# Side-chain requirements of a minibinder against RimM

The binding site on ribosome maturation factor RimM from Trichodesmium erythraeum poses a problem of mixed chemistry. Acidic side chains, hydrophobic side chains and exposed backbone lie close together, mostly on strands and loops. A binder must displace water from this surface without leaving buried polar groups short of partners.

Variants of an 80-residue minibinder were each compared with the baseline, meaning the best design up to that point. All structures and effects on binding were a prediction model's presumably reasonable guesses, and none was measured.

Target sequence: MSEWIEIGKIVAPQGLKGDLRVYPSSDFPERFTEPGKRWLLSPGQVEPISIELLSGRYVPGKGLYVIELAGIKSRQQAEALRNSQLLIEKGDRPQLEADEFYVPDLIGLTVINQLNGKTIGKVINIIFAGNDLLEVEKISTDTPVISEVVENNLPSKSKRSRDTKNQKKNQSPPSKKILIPFVKEIVPIVNFEQSIIEITPPDGLIDL

Starting binder sequence: RYRIRIFNRTPREIKLMVETLRGGAETEVRKKGDYYFVEVWFKGKLIDSKRFPEDSSENDAKRFIASVLHEKILPAELNQ

In silico complex, binder last:
């Protein structure tokens, strides 16, 4: 079963020769500049069609790429592609070293405490610091209610002055988030086939 | 960044990482006009502070806090 990844959206023709403006949704410039097979999904269609990327360039200041697709040779043809999604197959990514991971692949994995077998939550973000951290949203045991997106739970609390803190703590976040250092001693297993991460958390890292 | 790498760490490094993440650091957030300040305190001392425009994402503040913990607090605790 093929899985698709959107890398951008065609938003307008560029010029008269069929070039296309693309708003990117990928941080990899080569998705838009290296020739090769891509896929287009037009609005209202259920199956993408294959297309060949011939060239592309970044437009500084606009946050856009201008691309050339095989067979698209006029502004009229380019206009017909407006609002189409530009896609790649999930397997068309550069190969990684054994200890490297794509950030999007880590998002959404289920985090399991290897020491007790319990599910902790899901990876929702990566915090890039001196040592990178997994940000994990803990699972509620309740029915899947609409999770509040208001999340301002910083890992620390103010102890400098208790009298200046009392008015900023009125939020009621529905879920807790924890930070897991992305190191082999705490994260021994990342299993993409099962969509899980197994951790061996030191005492105190994830207790309430 | 689109890729990350996983590293080995010593038991002492891991213990210190856990201690700093458990809230051994304190943050204060102050809003002033169209921006806010985030201060990071550790053991009663101001370690760093940064001003953010009010339209900054919550993740920007989290990144600053995490970077102070791992780049300033943790190294100082490990080197002494």
């Amino acid at each position: 079963m093929s899985e698709w990844i959107e890398i951008g959206k065609i938003v307008a023709p560029q010029g008269l020769k069929g070039d296309l403006r693309v708003y990117p949704s990928s941080d990899f410039p080569e998705r838009f500049t290296e020739p090769g097979k891509r896929w287009l999904l037009s609005p209202g269609q259920v199956e993408p069609i294959s297309i060949e990327l011939l060239s592309g360039r970044y437009v500084p200041g606009k946050g856009l790429y201008v691309i050339e697709l095989a067979g698209i040779k006029s502004r009229q043809q380019a206009e017909a592609l407006r609002n189409s999604q530009l896609l790649i197959e999930k397997g068309d990514r550069p190969q990684l070293e054994a200890d490297e991971f794509y950030v999007p692949d880590l998002i959404g994995l289920t985090v399991i405490n290897q020491l007790n077998g319990k599910t902790i939550g899901k990876v929702i973000n990566i915090i890039f610091a001196g040592n990178d951290l997994l940000e994990v949203e803990k699972i509620s045991t309740d029915t899947p209610v609409i999770s509040e997106v208001v999340e301002n739970n910083l890992p620390s609390k103010s102890k400098r002055s208790r009298d200046t803190k009392n008015q900023k703590k009125n939020q009621s976040p529905p879920s807790k988030k924890i930070l897991i250092p992305f190191v082999k001693e705490i994260v021994p297993i990342v299993n993409f086939e099962q969509s899980i991460i197994e951790i061996t958390p030191p005492d105190g890292l994830i207790d309430l | 960044r689109y890729r990350i790498r996983i590293f080995n760490r010593t038991p002492r490094e891991i213990k210190l990482m856990v201690e700093t993440l458990r809230g051994g650091a304190e943050t204060e957030v102050r809003k002033k006009g169209d921006y806010y300040f985030v201060e990071v305190w550790f053991k009663g001392k101001l370690i760093d502070s940064k001003r953010f425009p009010e339209d900054s994402s919550e993740n920007d503040a989290k990144r600053f806090i995490a970077s102070v913990l791992h780049e300033k607090i943790l190294p100082a605790e490990l080197n002494q």

## 1. Y2E and F7Q

The first candidate replaced two aromatic loop residues of the binder. Y2 had rested against target F28 and Y102, and F7 had formed a backbone hydrogen bond with target K184.

Predicted binding was essentially unchanged, and the starting design remained the baseline. In a shifted pose, E2 hydrogen-bonded to target S26 and D27 and formed a salt bridge with R31, while Q7 added a backbone bond to target F182. The new polar contacts may have offset the lost aromatic packing.

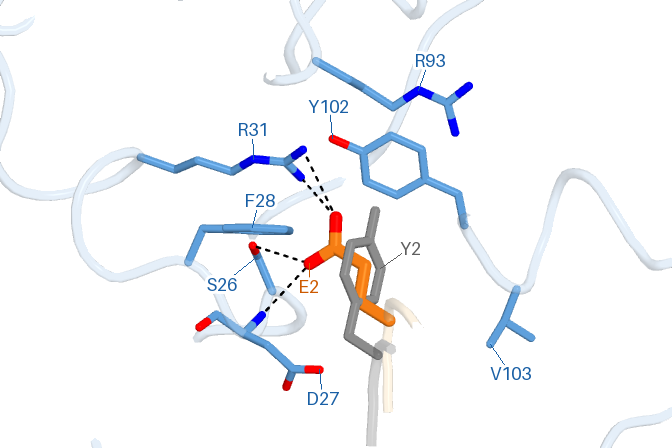
Y2E near target S26, D27, F28 and R31, with the old side chain in gray, the new one in orange and target residues in blue. Here and below, any dashes link polar atoms that lie close in one sampled model; the text counts only contacts that most of the models share.

## 2. I6L

Binder I6, a loop residue, was exchanged for its isomer leucine. It had sat among target D99, F101, F182, V183, K184 and V187.

The candidate came out behind in the prediction and was dropped. It could not be placed reliably on the target, so its contacts were unknown. Because the isomers differ only in branching, this largely hydrophobic pocket probably selects for shape.

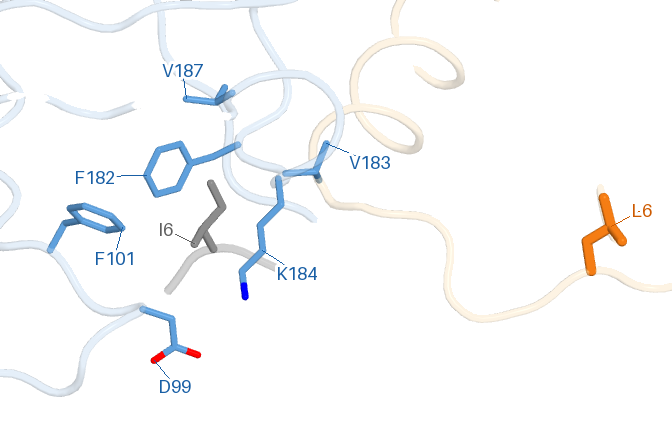
I6L laid onto the baseline pose, among target F101, F182, V183 and V187.

## 3. I14L and K62E

This candidate carried a mutation in each of two binder helices. I14 had touched target E185, I186 and P202, whereas K62 had no consistent partner.

The prediction was about level, and neither mutation was kept. The binder shifted, L14 lost P202, and E62 hydrogen-bonded to target N125. The changes may have been minor or may have cancelled out.

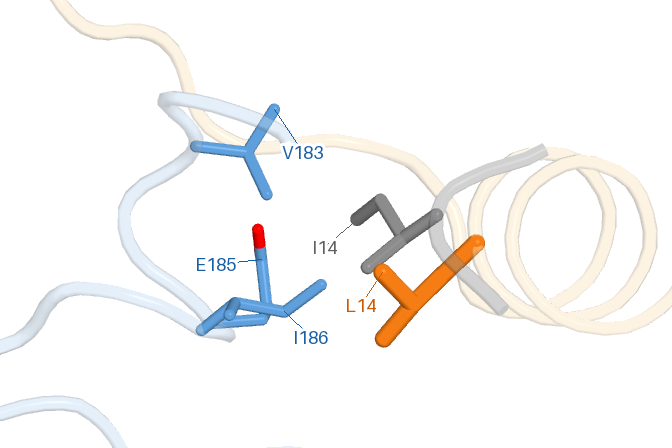
I14L beside target V183, E185 and I186, with the old binder laid onto the new pose.

## 4. F7L and H70F

Leucine replaced binder F7, which had held target K184 through the backbone. Phenylalanine replaced H70, a second-helix residue without lasting target contact.

Predicted binding was greatly improved, and the candidate became the baseline. The pose moved, with F70 lying against target G130, N131 and L133 and L7 adding a backbone bond to target F182. Burial of the nonpolar ring was a plausible cause, although this comparison did not separate the two mutations.

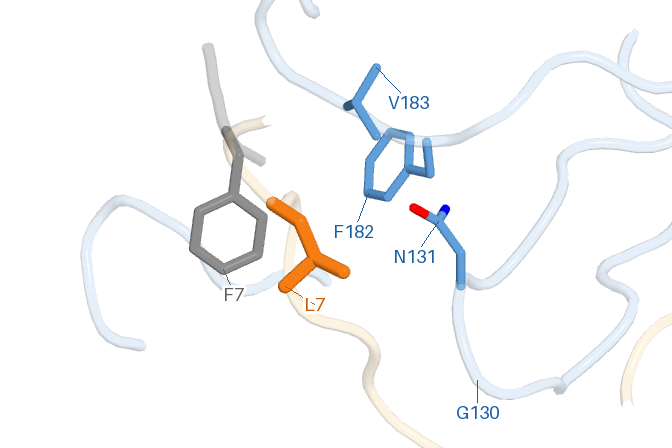
F7L near target G130, N131, F182 and V183.

## 5. F70S

Binder F70, which had covered target G130, N131 and L133, was changed to the small, polar serine.

This candidate was far inferior by the score, so F70 stayed. S70 reached only target A129, the pose shifted, and binder R3 and K62 lost salt bridges to target E100 and E135, respectively. The single substitution suggested that a large hydrophobic group here anchors the second helix.

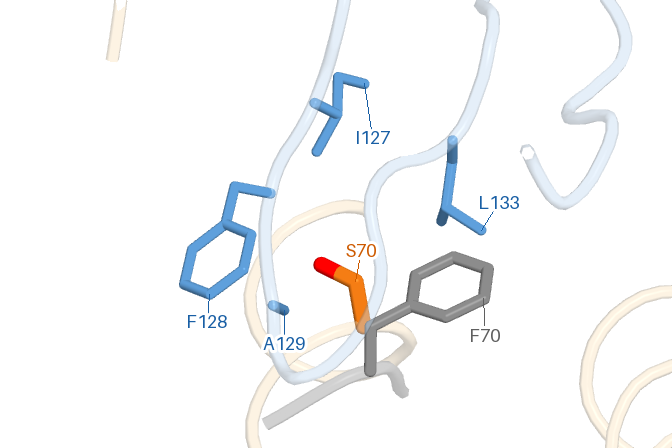
F70S near target F128, A129 and L133, with the old binder laid onto the new pose.

## 6. Y2N and R22E

Y2N removed a ring that had contacted target D27. R22E reversed the charge of a first-helix residue lying against target G204.

The pair fell far behind in the prediction and was discarded. Both new residues kept those neighbours, but the binder moved and its R3 lost the salt bridge to target E100. Added negative charge may have been unfavourable near an acidic surface, though loss of the ring could also have contributed.

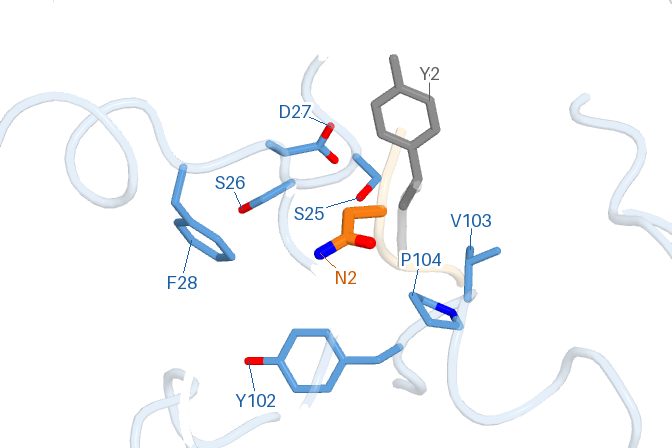
Y2N beside target S26, D27, F28 and V103.

## 7. I14V and R63N

Two helical side chains of the binder were shortened. I14 had contacted target E185, I186 and P202, and R63 had leaned on target F128.

Predicted binding improved, and both mutations were carried forward. V14 gave up P202, while N63 stayed against F128 and gained a hydrogen bond to its backbone. A short amide can make such a bond with little loss of flexibility, which may have helped, but neither mutation was tested alone.

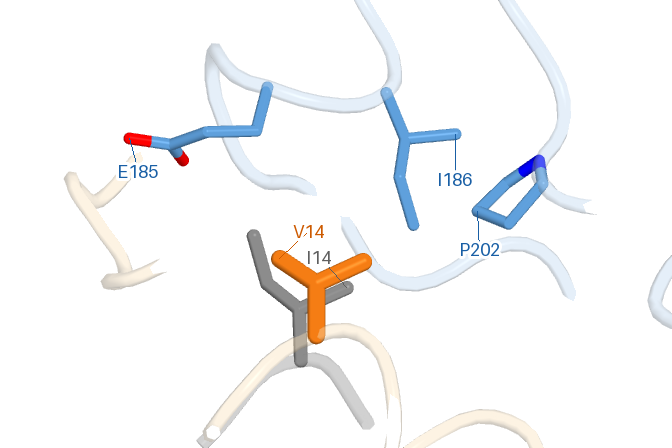
I14V with target E185, I186 and P202.

## 8. L21A

In the binder's first helix, L21 had packed against target P181. The mutation cut its side chain back to a methyl group.

Predicted binding was sharply reduced, and leucine was retained. No dependable pose emerged for the variant. Alanine was presumably too short to cover the proline ring and its nonpolar surroundings, leaving the helix poorly seated.

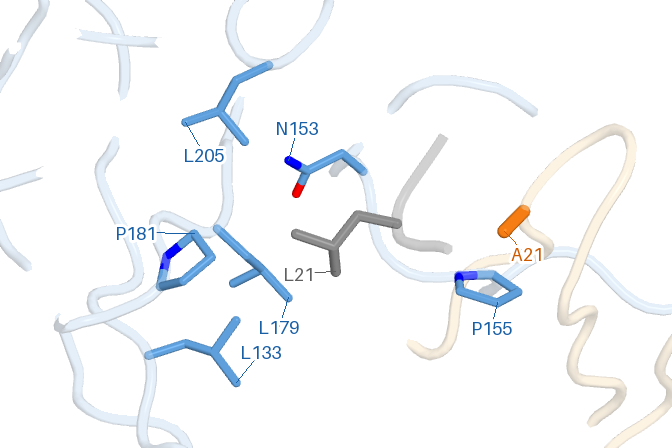
L21A laid onto the baseline pose, near target L133, L179 and P181.

## 9. R5Y and R9L

Two binder arginines were replaced. R5, on the first strand, had formed salt bridges with target D99 and E100. R9, in the following loop, had touched target V183 and hydrogen-bonded to N131 and E185.

By the score the candidate was inferior, and it was set aside. Y5 hydrogen-bonded to E100, and L9 kept only the V183 contact. Lost polar bonds or lost positive charge could explain the decline, with the share of each position unresolved.

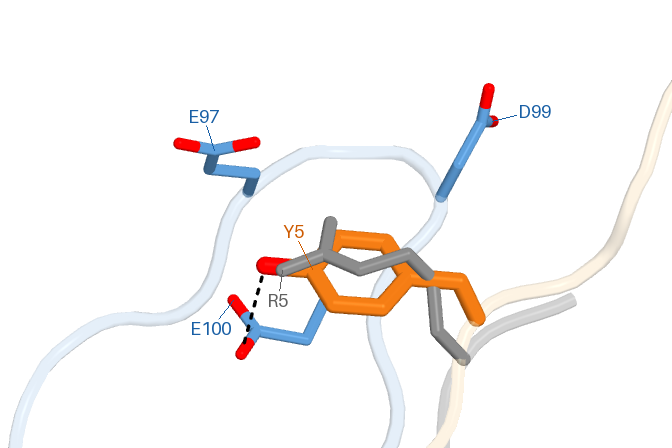
R5Y beside target E97, D99 and E100.

## 10. L7V and N8I

Adjacent binder loop residues received β-branched side chains. L7 had touched target N131 and bonded to the backbone of F182 and K184, while N8 had only grazed target K184 and E185.

There was no clear change in predicted binding, and the baseline stood. V7 preserved both backbone bonds and met target V183, and I8 remained peripheral. This stretch appeared to bind mainly through its backbone.

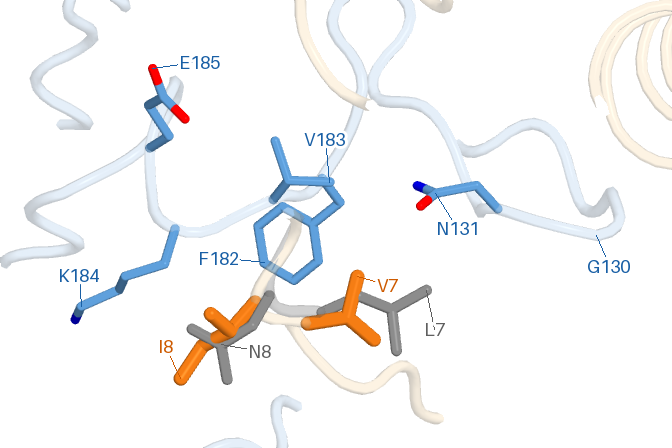
L7V and N8I near target N131, F182, V183 and K184.

## 11. T20L

Leucine replaced T20, a residue of the binder's first helix that had made no persistent contact with the target.

The candidate came out ahead in the prediction and became the baseline. L20 also lacked a steady partner, although binder R5 gained a salt bridge to target E97. The local contacts did not explain the gain. Leucine favours helices more than threonine does, so it may have stabilized the binder itself.

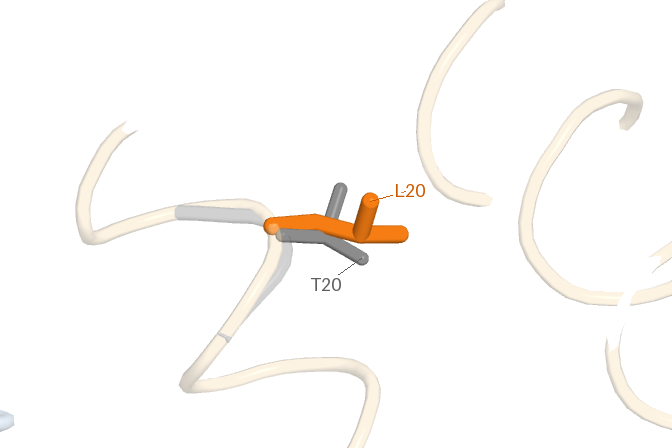
T20L, with no target residue close enough to be drawn.

## 12. R3M and L7G

Methionine replaced binder R3, a strand residue that had contacted target D27, F28, L96 and Y102. Glycine replaced L7, whose side chain had touched target N131.

Predicted binding stayed about the same, and the mutations were not adopted. M3 lay against target L96 and E100. G7 maintained the backbone bonds to target F182 and K184, further evidence that the side chain at position 7 mattered little.

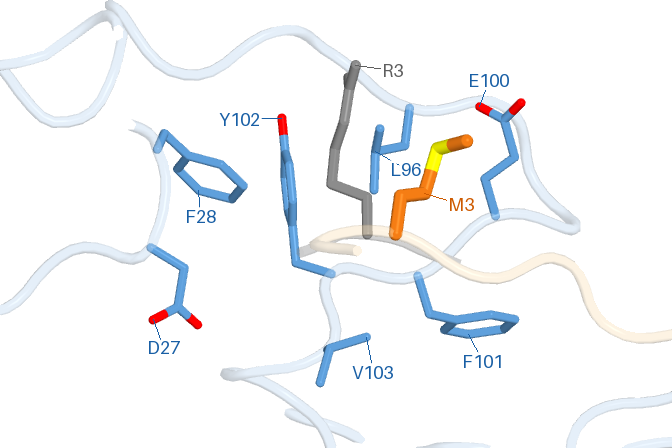
R3M among target F28, L96, E100 and Y102.

## 13. I6Y

Tyrosine was introduced at binder I6, which had occupied the pocket lined by target F101, F182, V183 and V187.

The result was markedly inferior by the score, and isoleucine was kept. Y6 retained the pocket contacts and added a hydrogen bond to the V187 backbone, but neighbouring binder L7 lost its backbone bonds to target F182 and K184. The larger ring probably pushed the loop out of position, consistent with the need for a precise fit inferred from I6L.

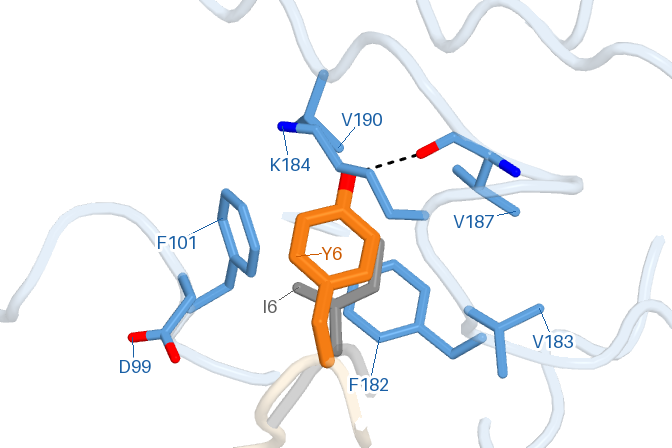
I6Y among target F101, F182, K184 and V187.

## 14. L7I

Binder L7 was changed to isoleucine. It had contacted target N131 with its side chain and F182 and K184 with its backbone.

The candidate finished roughly even with the baseline in the prediction, so L7 remained. I7 kept only the K184 bond. That bond was common to every residue tried at position 7 and may be the more important backbone link.

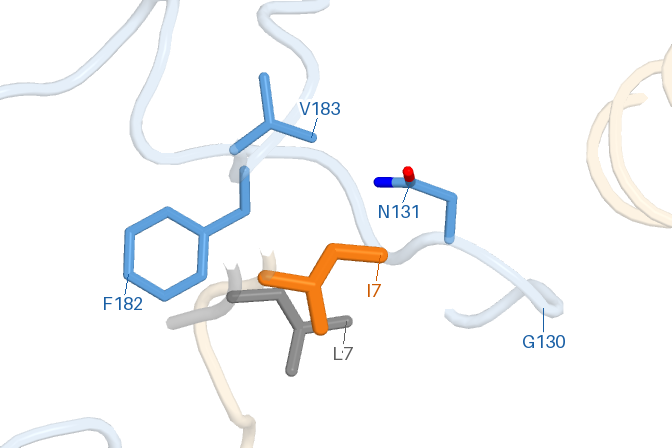
L7I next to target G130, N131, F182 and V183.

## 15. R5K

This mutation preserved the charge of binder R5, which had paired with target E97, D99 and E100.

Predicted binding was effectively unaltered, and arginine stayed. K5 touched D99 but formed none of the salt bridges. Such ion pairs may contribute little overall, since water competes well for exposed charges.

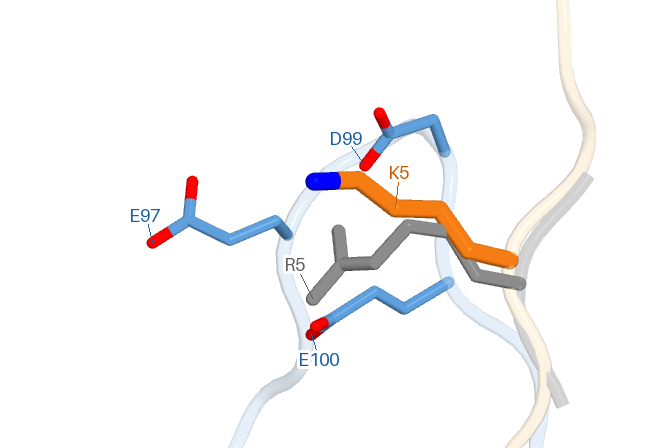
R5K with target E97, D99 and E100.

## 16. R3K and R5G

On the binder's first strand, R3 had lain against target F28, L96 and Y102, and R5 had engaged target E97, D99 and E100. They became lysine and glycine, respectively.

Neither design was clearly superior by the score, and the baseline was retained. K3 formed a salt bridge with E100, while G5 scarcely reached the target. The side chain at position 5 seemed dispensable, although K3 may have partly compensated.

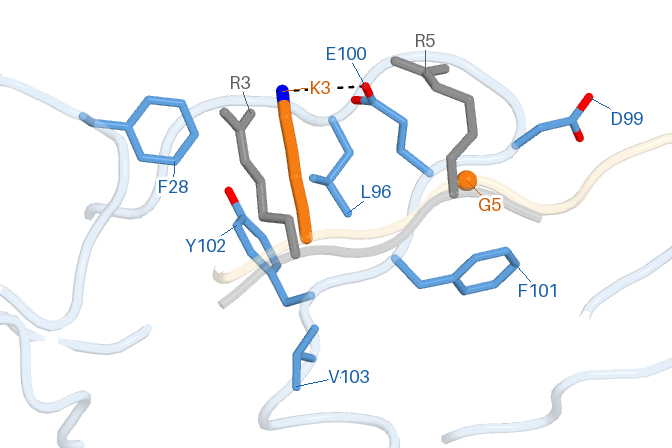
R3K and R5G near target L96, D99, E100 and Y102.

## 17. R1K and I4S

Lysine replaced binder R1, which had touched target F128 and paired with D132. Serine replaced the strand residue I4, which had nestled among target L106, I126, F128, D132 and F182.

Predicted binding was about unchanged, and neither mutation was taken up. K1 reproduced the arginine's contacts. S4 kept the F182 contact and a backbone bond to target F101, and its hydroxyl could plausibly make up for lost packing through a new hydrogen bond to D132.

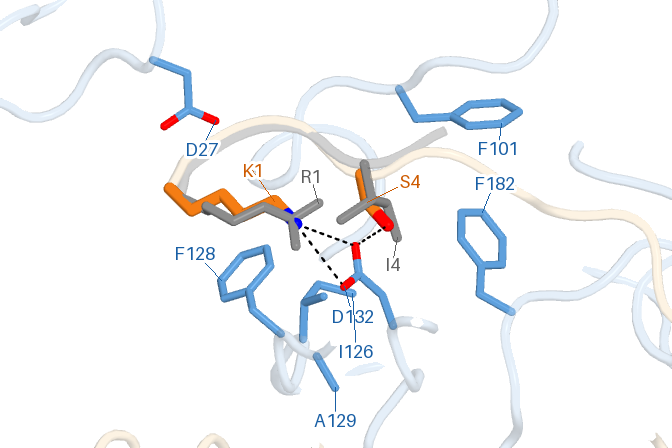
R1K and I4S near target F101, F128, D132 and F182.

## Final design and interface requirements

Candidate 11 was the best design overall and came out far ahead of the start in the prediction, with a confidently modelled interface. It carried F7L, I14V, T20L, R63N and H70F.

Final binder sequence: RYRIRILNRTPREVKLMVELLRGGAETEVRKKGDYYFVEVWFKGKLIDSKRFPEDSSENDAKNFIASVLFEKILPAELNQ

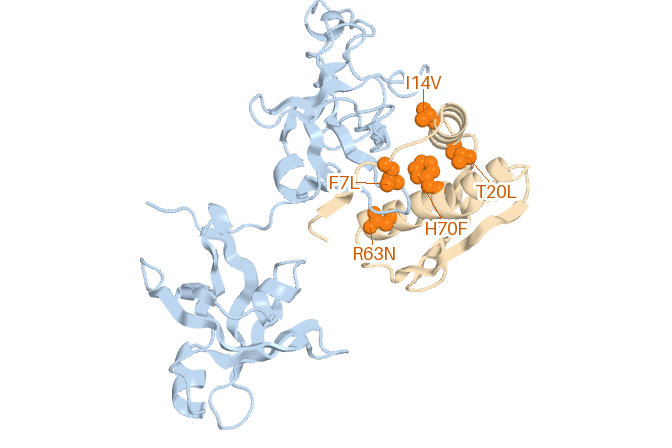
The final complex, with the target in pale blue, the binder in pale orange and side chains that differ from the start as orange spheres.

The predictions favoured three hydrophobic anchors on the binder, each supported by single mutations. These were isoleucine at position 6 in the pocket around target F101 and F182, leucine at 21 against target L133, L179 and P181, and phenylalanine at 70 against target N131 and L133. Backbone hydrogen bonds from binder positions 2, 4, 6 and 7 to target V103, F101, D99 and K184, respectively, aligned the N-terminal segment.

Leucine was preferred to threonine at binder position 20, possibly for helix stability, and V14 and N63 were favoured as a pair. Position 7 accepted widely different side chains. Positions 1, 3, 4, 5 and 8 also tolerated substitutions, mostly in paired tests, so an extensive set of contacts did not by itself mark a residue as essential.

The predictions argued against shrinking the anchors at 21 and 70, or altering the branching or bulk at 6. They also disfavoured Y2N with R22E and R5Y with R9L, two combinations that each lowered the binder's net charge by two units against this acidic site.